The target was KhpA, an RNA-binding protein from Bdellovibrio. Its site was a mostly helical surface, with a hydrophobic middle bordered by charged and polar side chains.

The target sequence, possibly a single domain of the protein, was: MESGGFVDDRMRLAQLLKNIVQEMTSCPGEVEVTFQSGEKTTVYHITVPEGFRGKLIGAQGRNITALRGIIGAMAGNHGFRAVIELVA

The starting design was a 91-residue minibinder: MDEELEKYLESLPEEEREEAEESLEIMRRAARVVFRFQRREEGFKLTPEEVGKILSKMLKLNPEQEKALTSLLREEEEEEEEEEEEEEEEQ

A model of the two together, with the target as the first chain:
Amino acid sequence: MESGGFVDDRMRLAQLLKNIVQEMTSCPGEVEVTFQSGEKTTVYHITVPEGFRGKLIGAQGRNITALRGIIGAMAGNHGFRAVIELVA
Amino acid sequence: MDEELEKYLESLPEEEREEAEESLEIMRRAARVVFRFQRREEGFKLTPEEVGKILSKMLKLNPEQEKALTSLLREEEEEEEEEEEEEEEEQ
């Protein structure tokens, strides 16, 4: 497990992402976010229980699209690109 | 709910309105989490205008609807700022 200042912003964004997903799904205890960082792009993997995936995605993908937009903009302000993937 | 956001919902087929209204509420709650988080984090800040533009693009809102959403988000940011300050003083 890594710790230190240079990955701190990626990890803090993962914590934010988890909190947002918990809020969007009302599923606080079973949301998991992991990430893998490259030089410019960090890929975040979101796991939610099967029954909550629909709420995360939203009708016509409204919710997940908004989430991608917000997180992408925040990552951009910090100099990296964030990609969000739902774990099947 | 603001009159312009009500017009957005009314522009949708009736069967979609409840889900769309729920999505707006979820986005409002998500924005509160963002504003709370970014008061403690350097470099991640998004203004209510930036969040409003992002969400409006995703929802394909017209300029009036975008302005209404941005105003709602600004209120959310201000409320979170007040709550954070009160919690810090209690500690």
């Amino acid at each position: 497990m890594e710790s230190g200042g240079f990955v701190d912003d990626r990890m803090r964004l993962a914590q934010l992402l988890k909190n947002i997903v918990q809020e969007m799904t009302s599923c606080p205890g079973e949301v998991e976010v992991t990430f893998q960082s490259g030089e410019k792009t960090t890929v975040y993997h979101i796991t939610v229980p099967e029954g909550f995936r629909g709420k995360l995605i939203g009708a016509q993908g409204r919710n997940i699209t908004a989430l991608r937009g917000i997180i992408g903009a925040m990552a951009g302000n910090h100099g990296f690109r964030a990609v969000i993937e739902l774990v099947a | 709910m603001d009159e312009e956001l009500e017009k957005y919902l009314e522009s949708l087929p009736e069967e979609e309105r409840e889900e769309a209204e729920e999505s707006l509420e979820i986005m409002r709650r998500a924005a509160r989490v963002v504003f709370r988080f970014q008061r403690r984090e350097e470099g991640f800040k998004l203004t209510p205008e930036e969040v409003g533009k992002i969400l409006s693009k995703m929802l394909k809102l017209n300029p009036e609807q975008e302005k209404a959403l941005t105003s709602l988000l600004r209120e959310e940011e201000e409320e979170e700022e007040e709550e954070e300050e009160e919690e810090e003083e209690e500690q």

The binder met the target through its second and third helices and the loop between them. On the target, Ile20, Met24, Ala66, Ile70 and Met74 lay in the hydrophobic part, with Asp9, Arg12 and His78 on one side and Arg62 and Asn63 on the other. All structures and effects on binding were computed, not measured. Each variant was compared with its parent, the best design up to that point.

The first variant had phenylalanine in place of Tyr8, lysine in place of Glu22 and histidine in place of Phe37. Predicted affinity after these mutations was about unchanged, and the parent was kept. In helix 2, position 22 lost its salt bridge to target Lys55, while His37 still touched target Leu16 but no longer Arg12. Neither lost contact appeared essential.

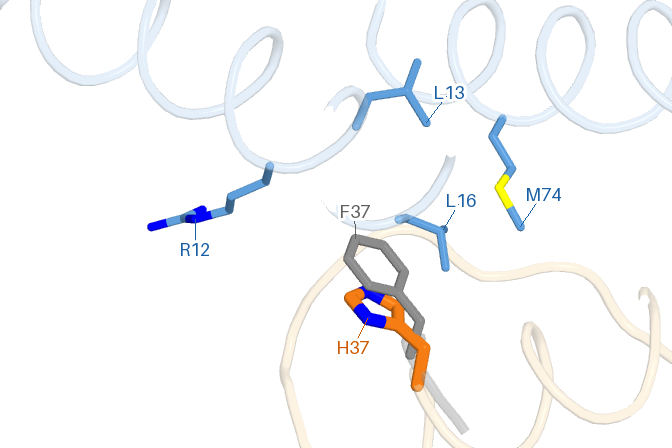
Histidine in place of Phe37 near target Arg12, Leu13, Leu16 and Met74, with the old side chain gray, the new one orange and target residues blue. The close-ups each come from a single predicted structure, whose polar contacts are dashed; the discussion ignores those that don't recur across predictions.

Against the parent, alanine in place of Lys45, arginine in place of Leu55 and asparagine in place of Leu59 were predicted to make a far poorer binder. The two helix 3 leucines had covered target Ala66, Ile70 and Arg62. The variant could not be placed reliably, but a charge facing that hydrophobic patch was a plausible cause.

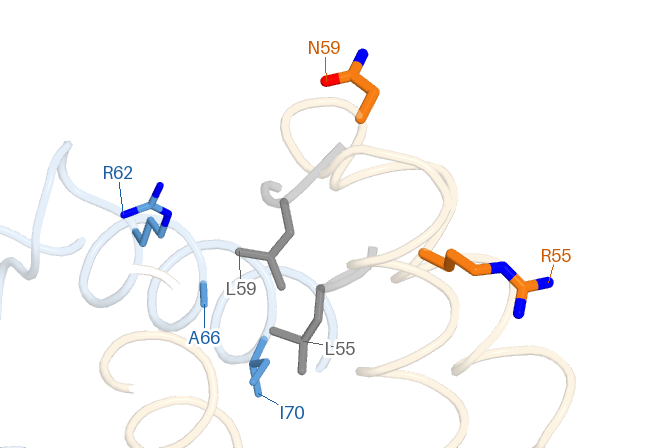
Arginine in place of Leu55 and asparagine in place of Leu59, laid onto the parent's pose beside target Arg62, Ala66 and Ile70.

The variant with isoleucine in place of Glu16, leucine in place of Val33 and alanine in place of Leu55 looked like a step backward in the model. Leu33 kept the same target neighbors, but position 16 lost a salt bridge to target Arg62, and Ala55 fell short of target Ala66 and Ile70. Either loss could have contributed.

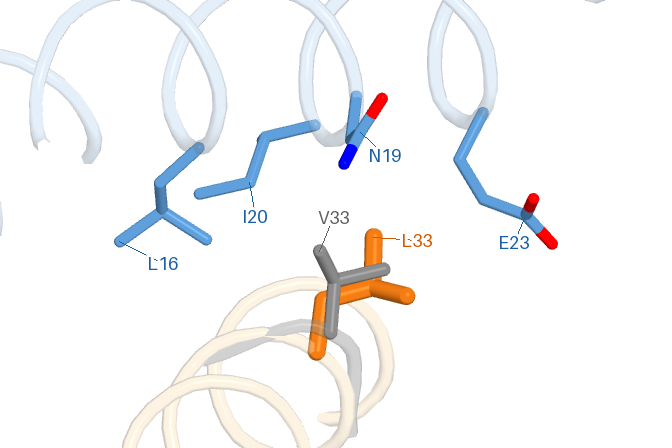
Leucine in place of Val33, with target Leu16, Asn19, Ile20 and Glu23.

With serine in place of Glu42, the binder roughly matched the parent in predicted binding and was not carried forward. This loop glutamate had only grazed target His78. The serine made a backbone hydrogen bond to target Arg12, with no evident net benefit.

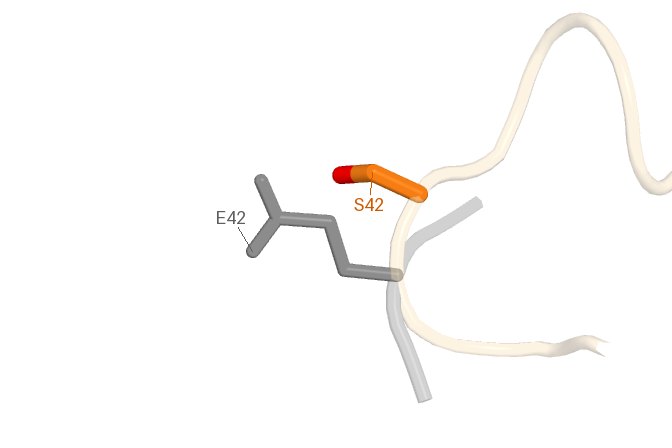
Serine in place of Glu42, with no target residue close enough to draw.

With alanine in place of Met58, modelled association with the target seemed to improve, and this variant became the parent. The helix 3 methionine had rested on target Thr65, whereas alanine touched both Thr65 and Ala66. The smaller side chain probably let the helices fit more closely there, although binder Val34 and Leu55 lost contact with target Met74 and Ile70, respectively.

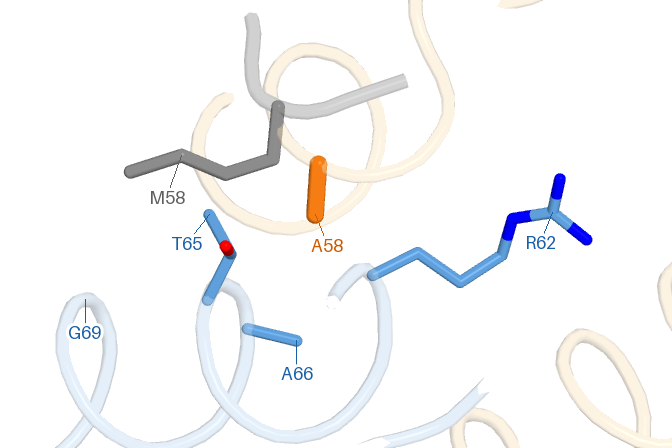
Alanine in place of Met58, with target Arg62, Thr65, Ala66 and Gly69.

Computed affinity with tyrosine in place of Arg29, histidine in place of Phe44 and valine in place of Leu55 stood far below that of the parent. Arg29 had paired with target Glu23, Leu55 had touched target Ala66, and the loop's Phe44 had nestled among target Asp9, Arg12, Leu13, Met74 and His78. A more polar ring may have suited that pocket badly, but no trustworthy pose emerged and the three effects could not be separated.

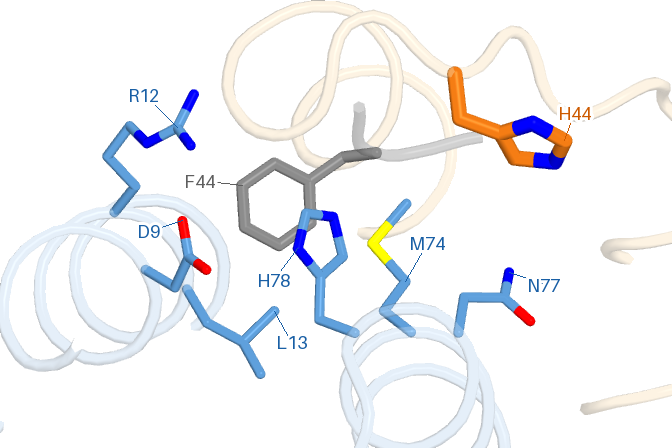
Histidine in place of Phe44, laid onto the parent's pose among target Asp9, Arg12, Leu13, Met74, Asn77 and His78.

Next came alanine in place of Arg39, glutamate in place of Gly43 and alanine in place of Glu83. Predicted affinity improved, and all three were carried forward. Positions 39 and 83 had no lasting target contact before or after. Gly43 had offered a backbone hydrogen bond to target His78, while Glu43 lay against that histidine and took over binder Glu41's salt bridge to target Arg12. This was the likeliest source of the gain, despite the nearby negative charge of target Asp9, though it was not tested alone.

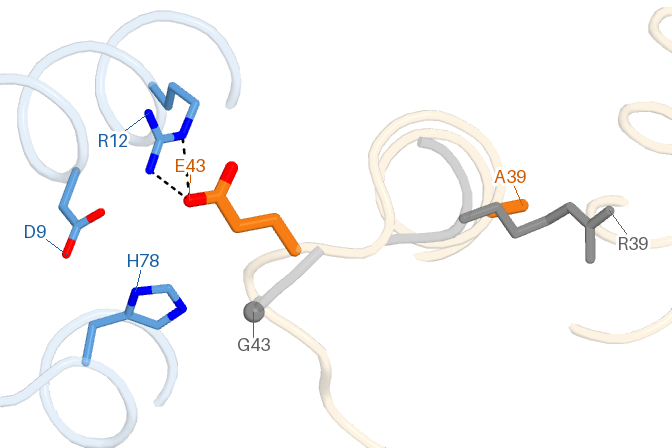
Glutamate in place of Gly43 and alanine in place of Arg39, with target Asp9, Arg12 and His78.

Leucine in place of Ser23 was predicted to leave the binder far weaker than its new parent. Both residues touched target Arg62 from helix 2, but only serine hydrogen-bonded to target Asn63. Binder Met27 also came off target Arg62, suggesting that the added bulk disturbed neighboring packing.

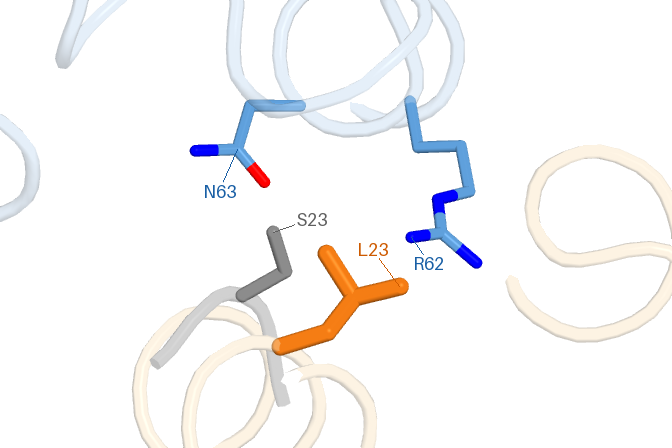
Leucine in place of Ser23, with target Arg62 and Asn63.

The variant with isoleucine in place of Ala20 looked like a wash in the prediction, so the parent stayed. Isoleucine lay against target Arg62, which alanine had only brushed, and binder Glu19 gained a salt bridge to the same arginine. The loss of binder Arg29's hydrogen bond to the backbone of target Glu23 may have offset this.

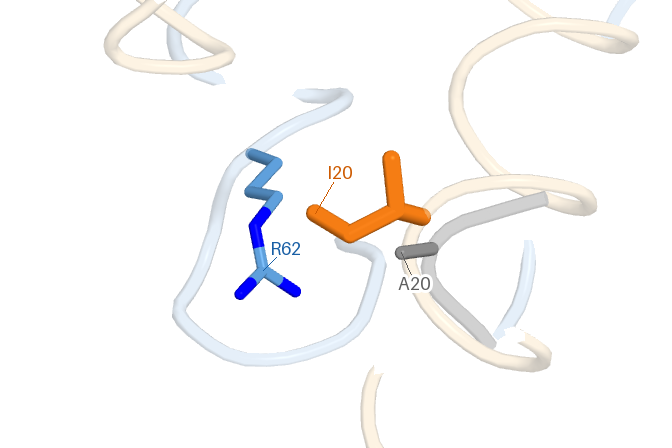
Isoleucine in place of Ala20, with target Arg62.

With tyrosine in place of Phe37, methionine in place of Leu46 and alanine in place of Gly52, the binder was expected to perform about as well as the parent, which was retained. Tyr37 stayed on target Leu16, Met46 covered target Ile70, Ala73 and Met74 as leucine had, and position 52 remained off the interface.

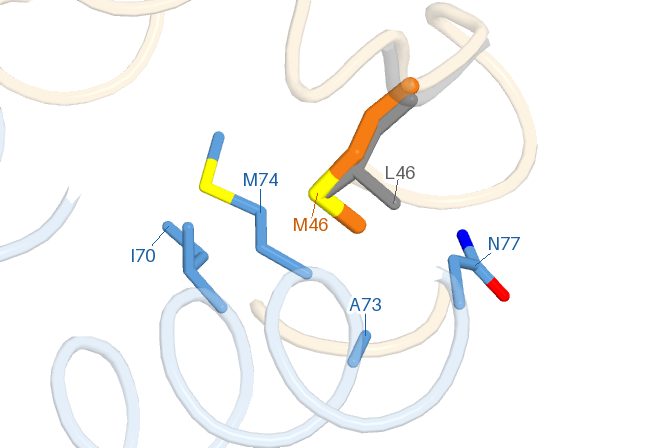
Methionine in place of Leu46, with target Ile70, Ala73, Met74 and Asn77.

With valine in place of Ala30, leucine in place of Phe37 and arginine in place of Glu43, modelled association seemed to deteriorate. Arg43 paired with target Asp9 but brought a positive charge next to target Arg12, possibly a poor trade. Leu37 still met target Leu16. Val30 reached target Ile20, but binder Val33 lost that residue and target Asn19, so crowding along helix 2 was another candidate.

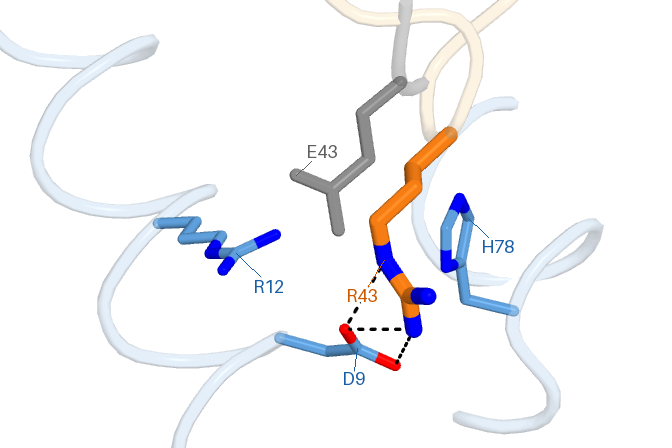
Arginine in place of Glu43, with target Asp9, Arg12 and His78.

Predicted affinity with aspartate in place of Ala20 stood below that of the parent. The aspartate formed a salt bridge with target Arg62, but binder Met27 shifted from that arginine toward target Met24 and Asn63, and binder Ile26 left target Lys55. The new charge pair may not have repaid the rearrangement, or aspartate's low preference for helices.

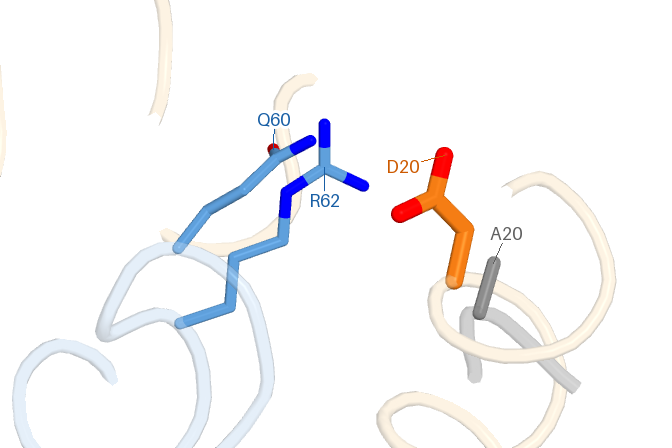
Aspartate in place of Ala20, with target Gln60 and Arg62.

Another variant combined methionine in place of Arg29, lysine in place of Gln38 and glutamate in place of Phe44. Its computed affinity was greatly reduced. Met29 still touched target Glu23 but lacked the hydrogen bond to its backbone, and position 38 stayed out of contact. Glu44 kept none of the phenylalanine's packing, which again suggested that the pocket by target Leu13 and Met74 preferred a hydrophobic occupant.

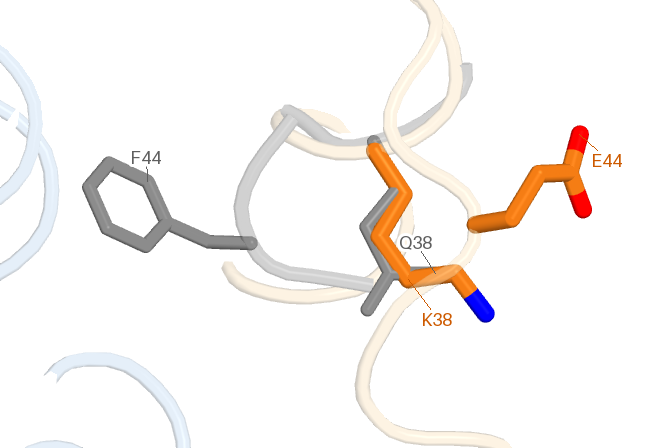
Glutamate in place of Phe44 and lysine in place of Gln38, with the parent laid onto the new pose and no target residue close enough to draw.

Glutamine in place of Glu16, leucine in place of Glu43 and tryptophan in place of Leu59 were predicted to leave binding much as it was, and the parent stayed. Gln16 remained marginal, while Trp59 lay against target Arg62 and hydrogen-bonded to its backbone. Leu43 touched target Arg12 without pairing with its charge, but binder Glu41 resumed that salt bridge, perhaps compensating.

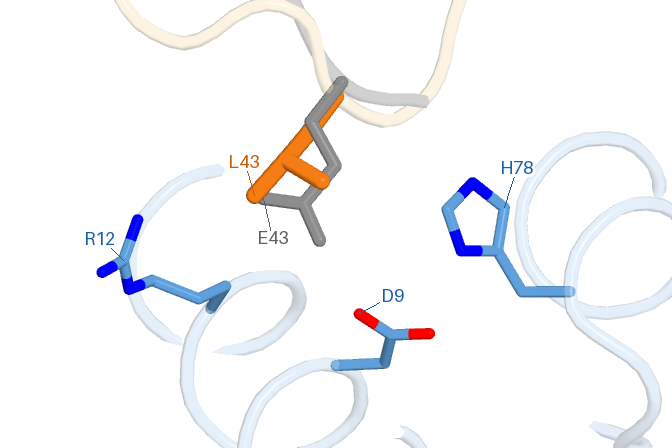
Leucine in place of Glu43, with target Asp9, Arg12 and His78.

The variant with lysine in place of Ala20, asparagine in place of Met27 and leucine in place of Val34 looked like a large step backward in the model. Lys20 put a positive charge beside target Arg62. Asn27 exchanged packing against target Arg62 and Ala66 for a hydrogen bond to Asn63, and Leu34 kept target Met74 but lost Ile20. Any of these helix 2 changes could have hurt.

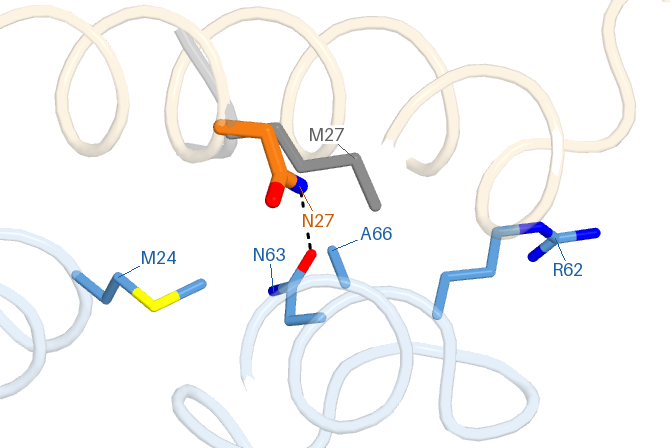
Asparagine in place of Met27, with target Met24, Arg62, Asn63 and Ala66.

With arginine in place of Ser23, the binder underperformed the parent in predicted binding. Like leucine, arginine gave up the hydrogen bond to target Asn63 and cost binder Met27 its contact with target Arg62. It also set a like charge beside Arg62. Together, the two replacements suggested that this position suited a small hydrogen-bonding residue.

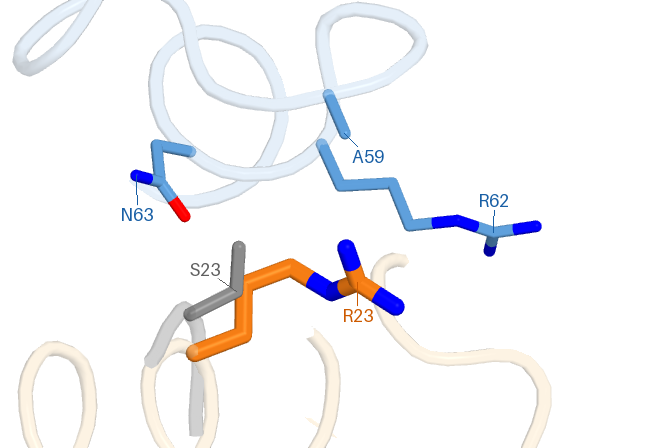
Arginine in place of Ser23, with target Ala59, Arg62 and Asn63.

With aspartate in place of Glu19, isoleucine in place of Val34 and tyrosine in place of Phe37, computed association seemed to improve, and the variant became the parent. Asp19 and Tyr37 kept their respective contacts with target Ala59 and Leu16. Ile34 retained target Ile20 and Met74 and added Ile70, while binder Ile54 gained target Ala66. Isoleucine, branched like valine but one carbon larger, plausibly filled the hydrophobic middle better, although no variant isolated it.

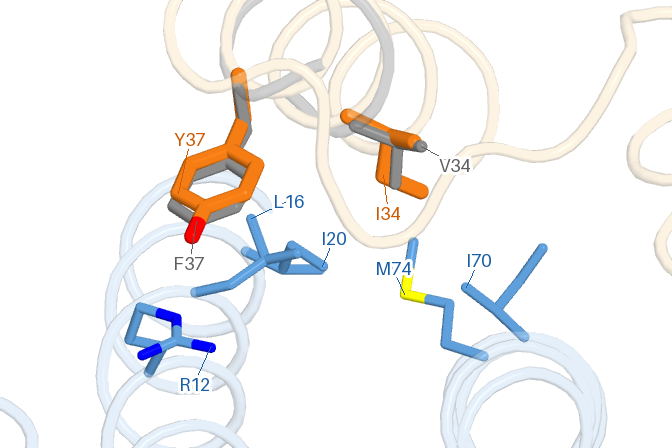
Isoleucine in place of Val34 and tyrosine in place of Phe37, with target Arg12, Leu16, Ile20, Ile70 and Met74.

Predicted affinity with phenylalanine in place of Tyr37, glycine in place of Glu43 and valine in place of Ile54 stood far below that of the parent. Phe37 kept target Leu16, and Val54 kept target Ala66, Gly69 and Ile70. Gly43 lost both the packing and the salt bridge with target Arg12, and binder Phe44 slipped off target Leu16. A looser loop was a reasonable inference, though the contacts did not fully explain the size of the drop.

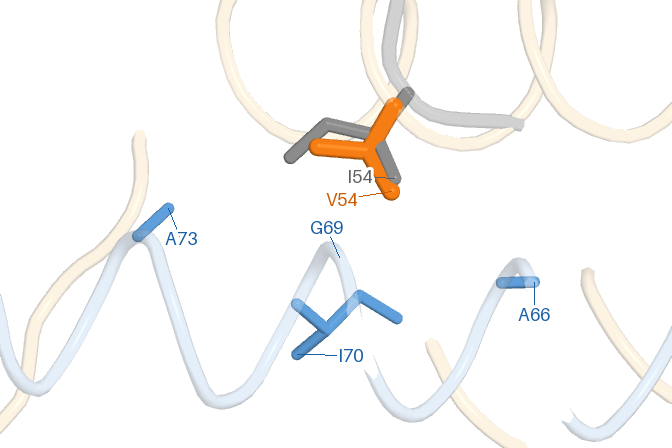
Valine in place of Ile54, with target Ala66, Gly69, Ile70 and Ala73.

The best design overall carried Asp19, Ile34, Tyr37, Ala39, Glu43, Ala58 and Ala83. It had a confidently modelled interface and was predicted to bind far better than the starting design.

Its sequence was: MDEELEKYLESLPEEEREDAEESLEIMRRAARVIFRYQAREEEFKLTPEEVGKILSKALKLNPEQEKALTSLLREEEEEEEEAEEEEEEEQ

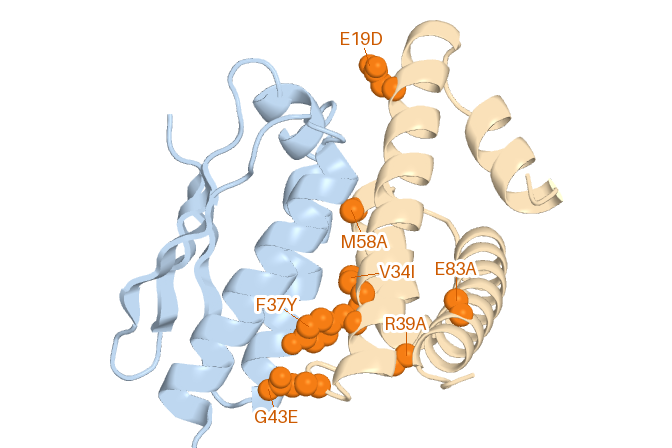
The final complex, with the target pale blue, the binder pale orange and the side chains that differ from the start as orange spheres.

The predictions favored a binder that covered the target's hydrophobic middle with closely fitted nonpolar side chains: Ile26, Met27, Ala30, Val33 and Ile34 from helix 2, Leu46 from the loop, and Ile54 and a small Ala58 from helix 3. On one side, they favored binder Phe44 in the pocket by target Leu13 and Met74, with a side chain such as glutamate at position 43 lying against target Arg12. On the other, they favored the small binder Ser23, hydrogen-bonded to target Asn63. Binder position 37 tolerated several aromatic rings, and extra contacts with target Arg62 brought no clear gain.

The clearest things to avoid in the binder were bulk at position 23 and aspartate at position 20. Judging only from combined mutations, the predictions also disfavored polar residues at positions 27 and 44, arginine or glycine at position 43, and replacement of Leu55.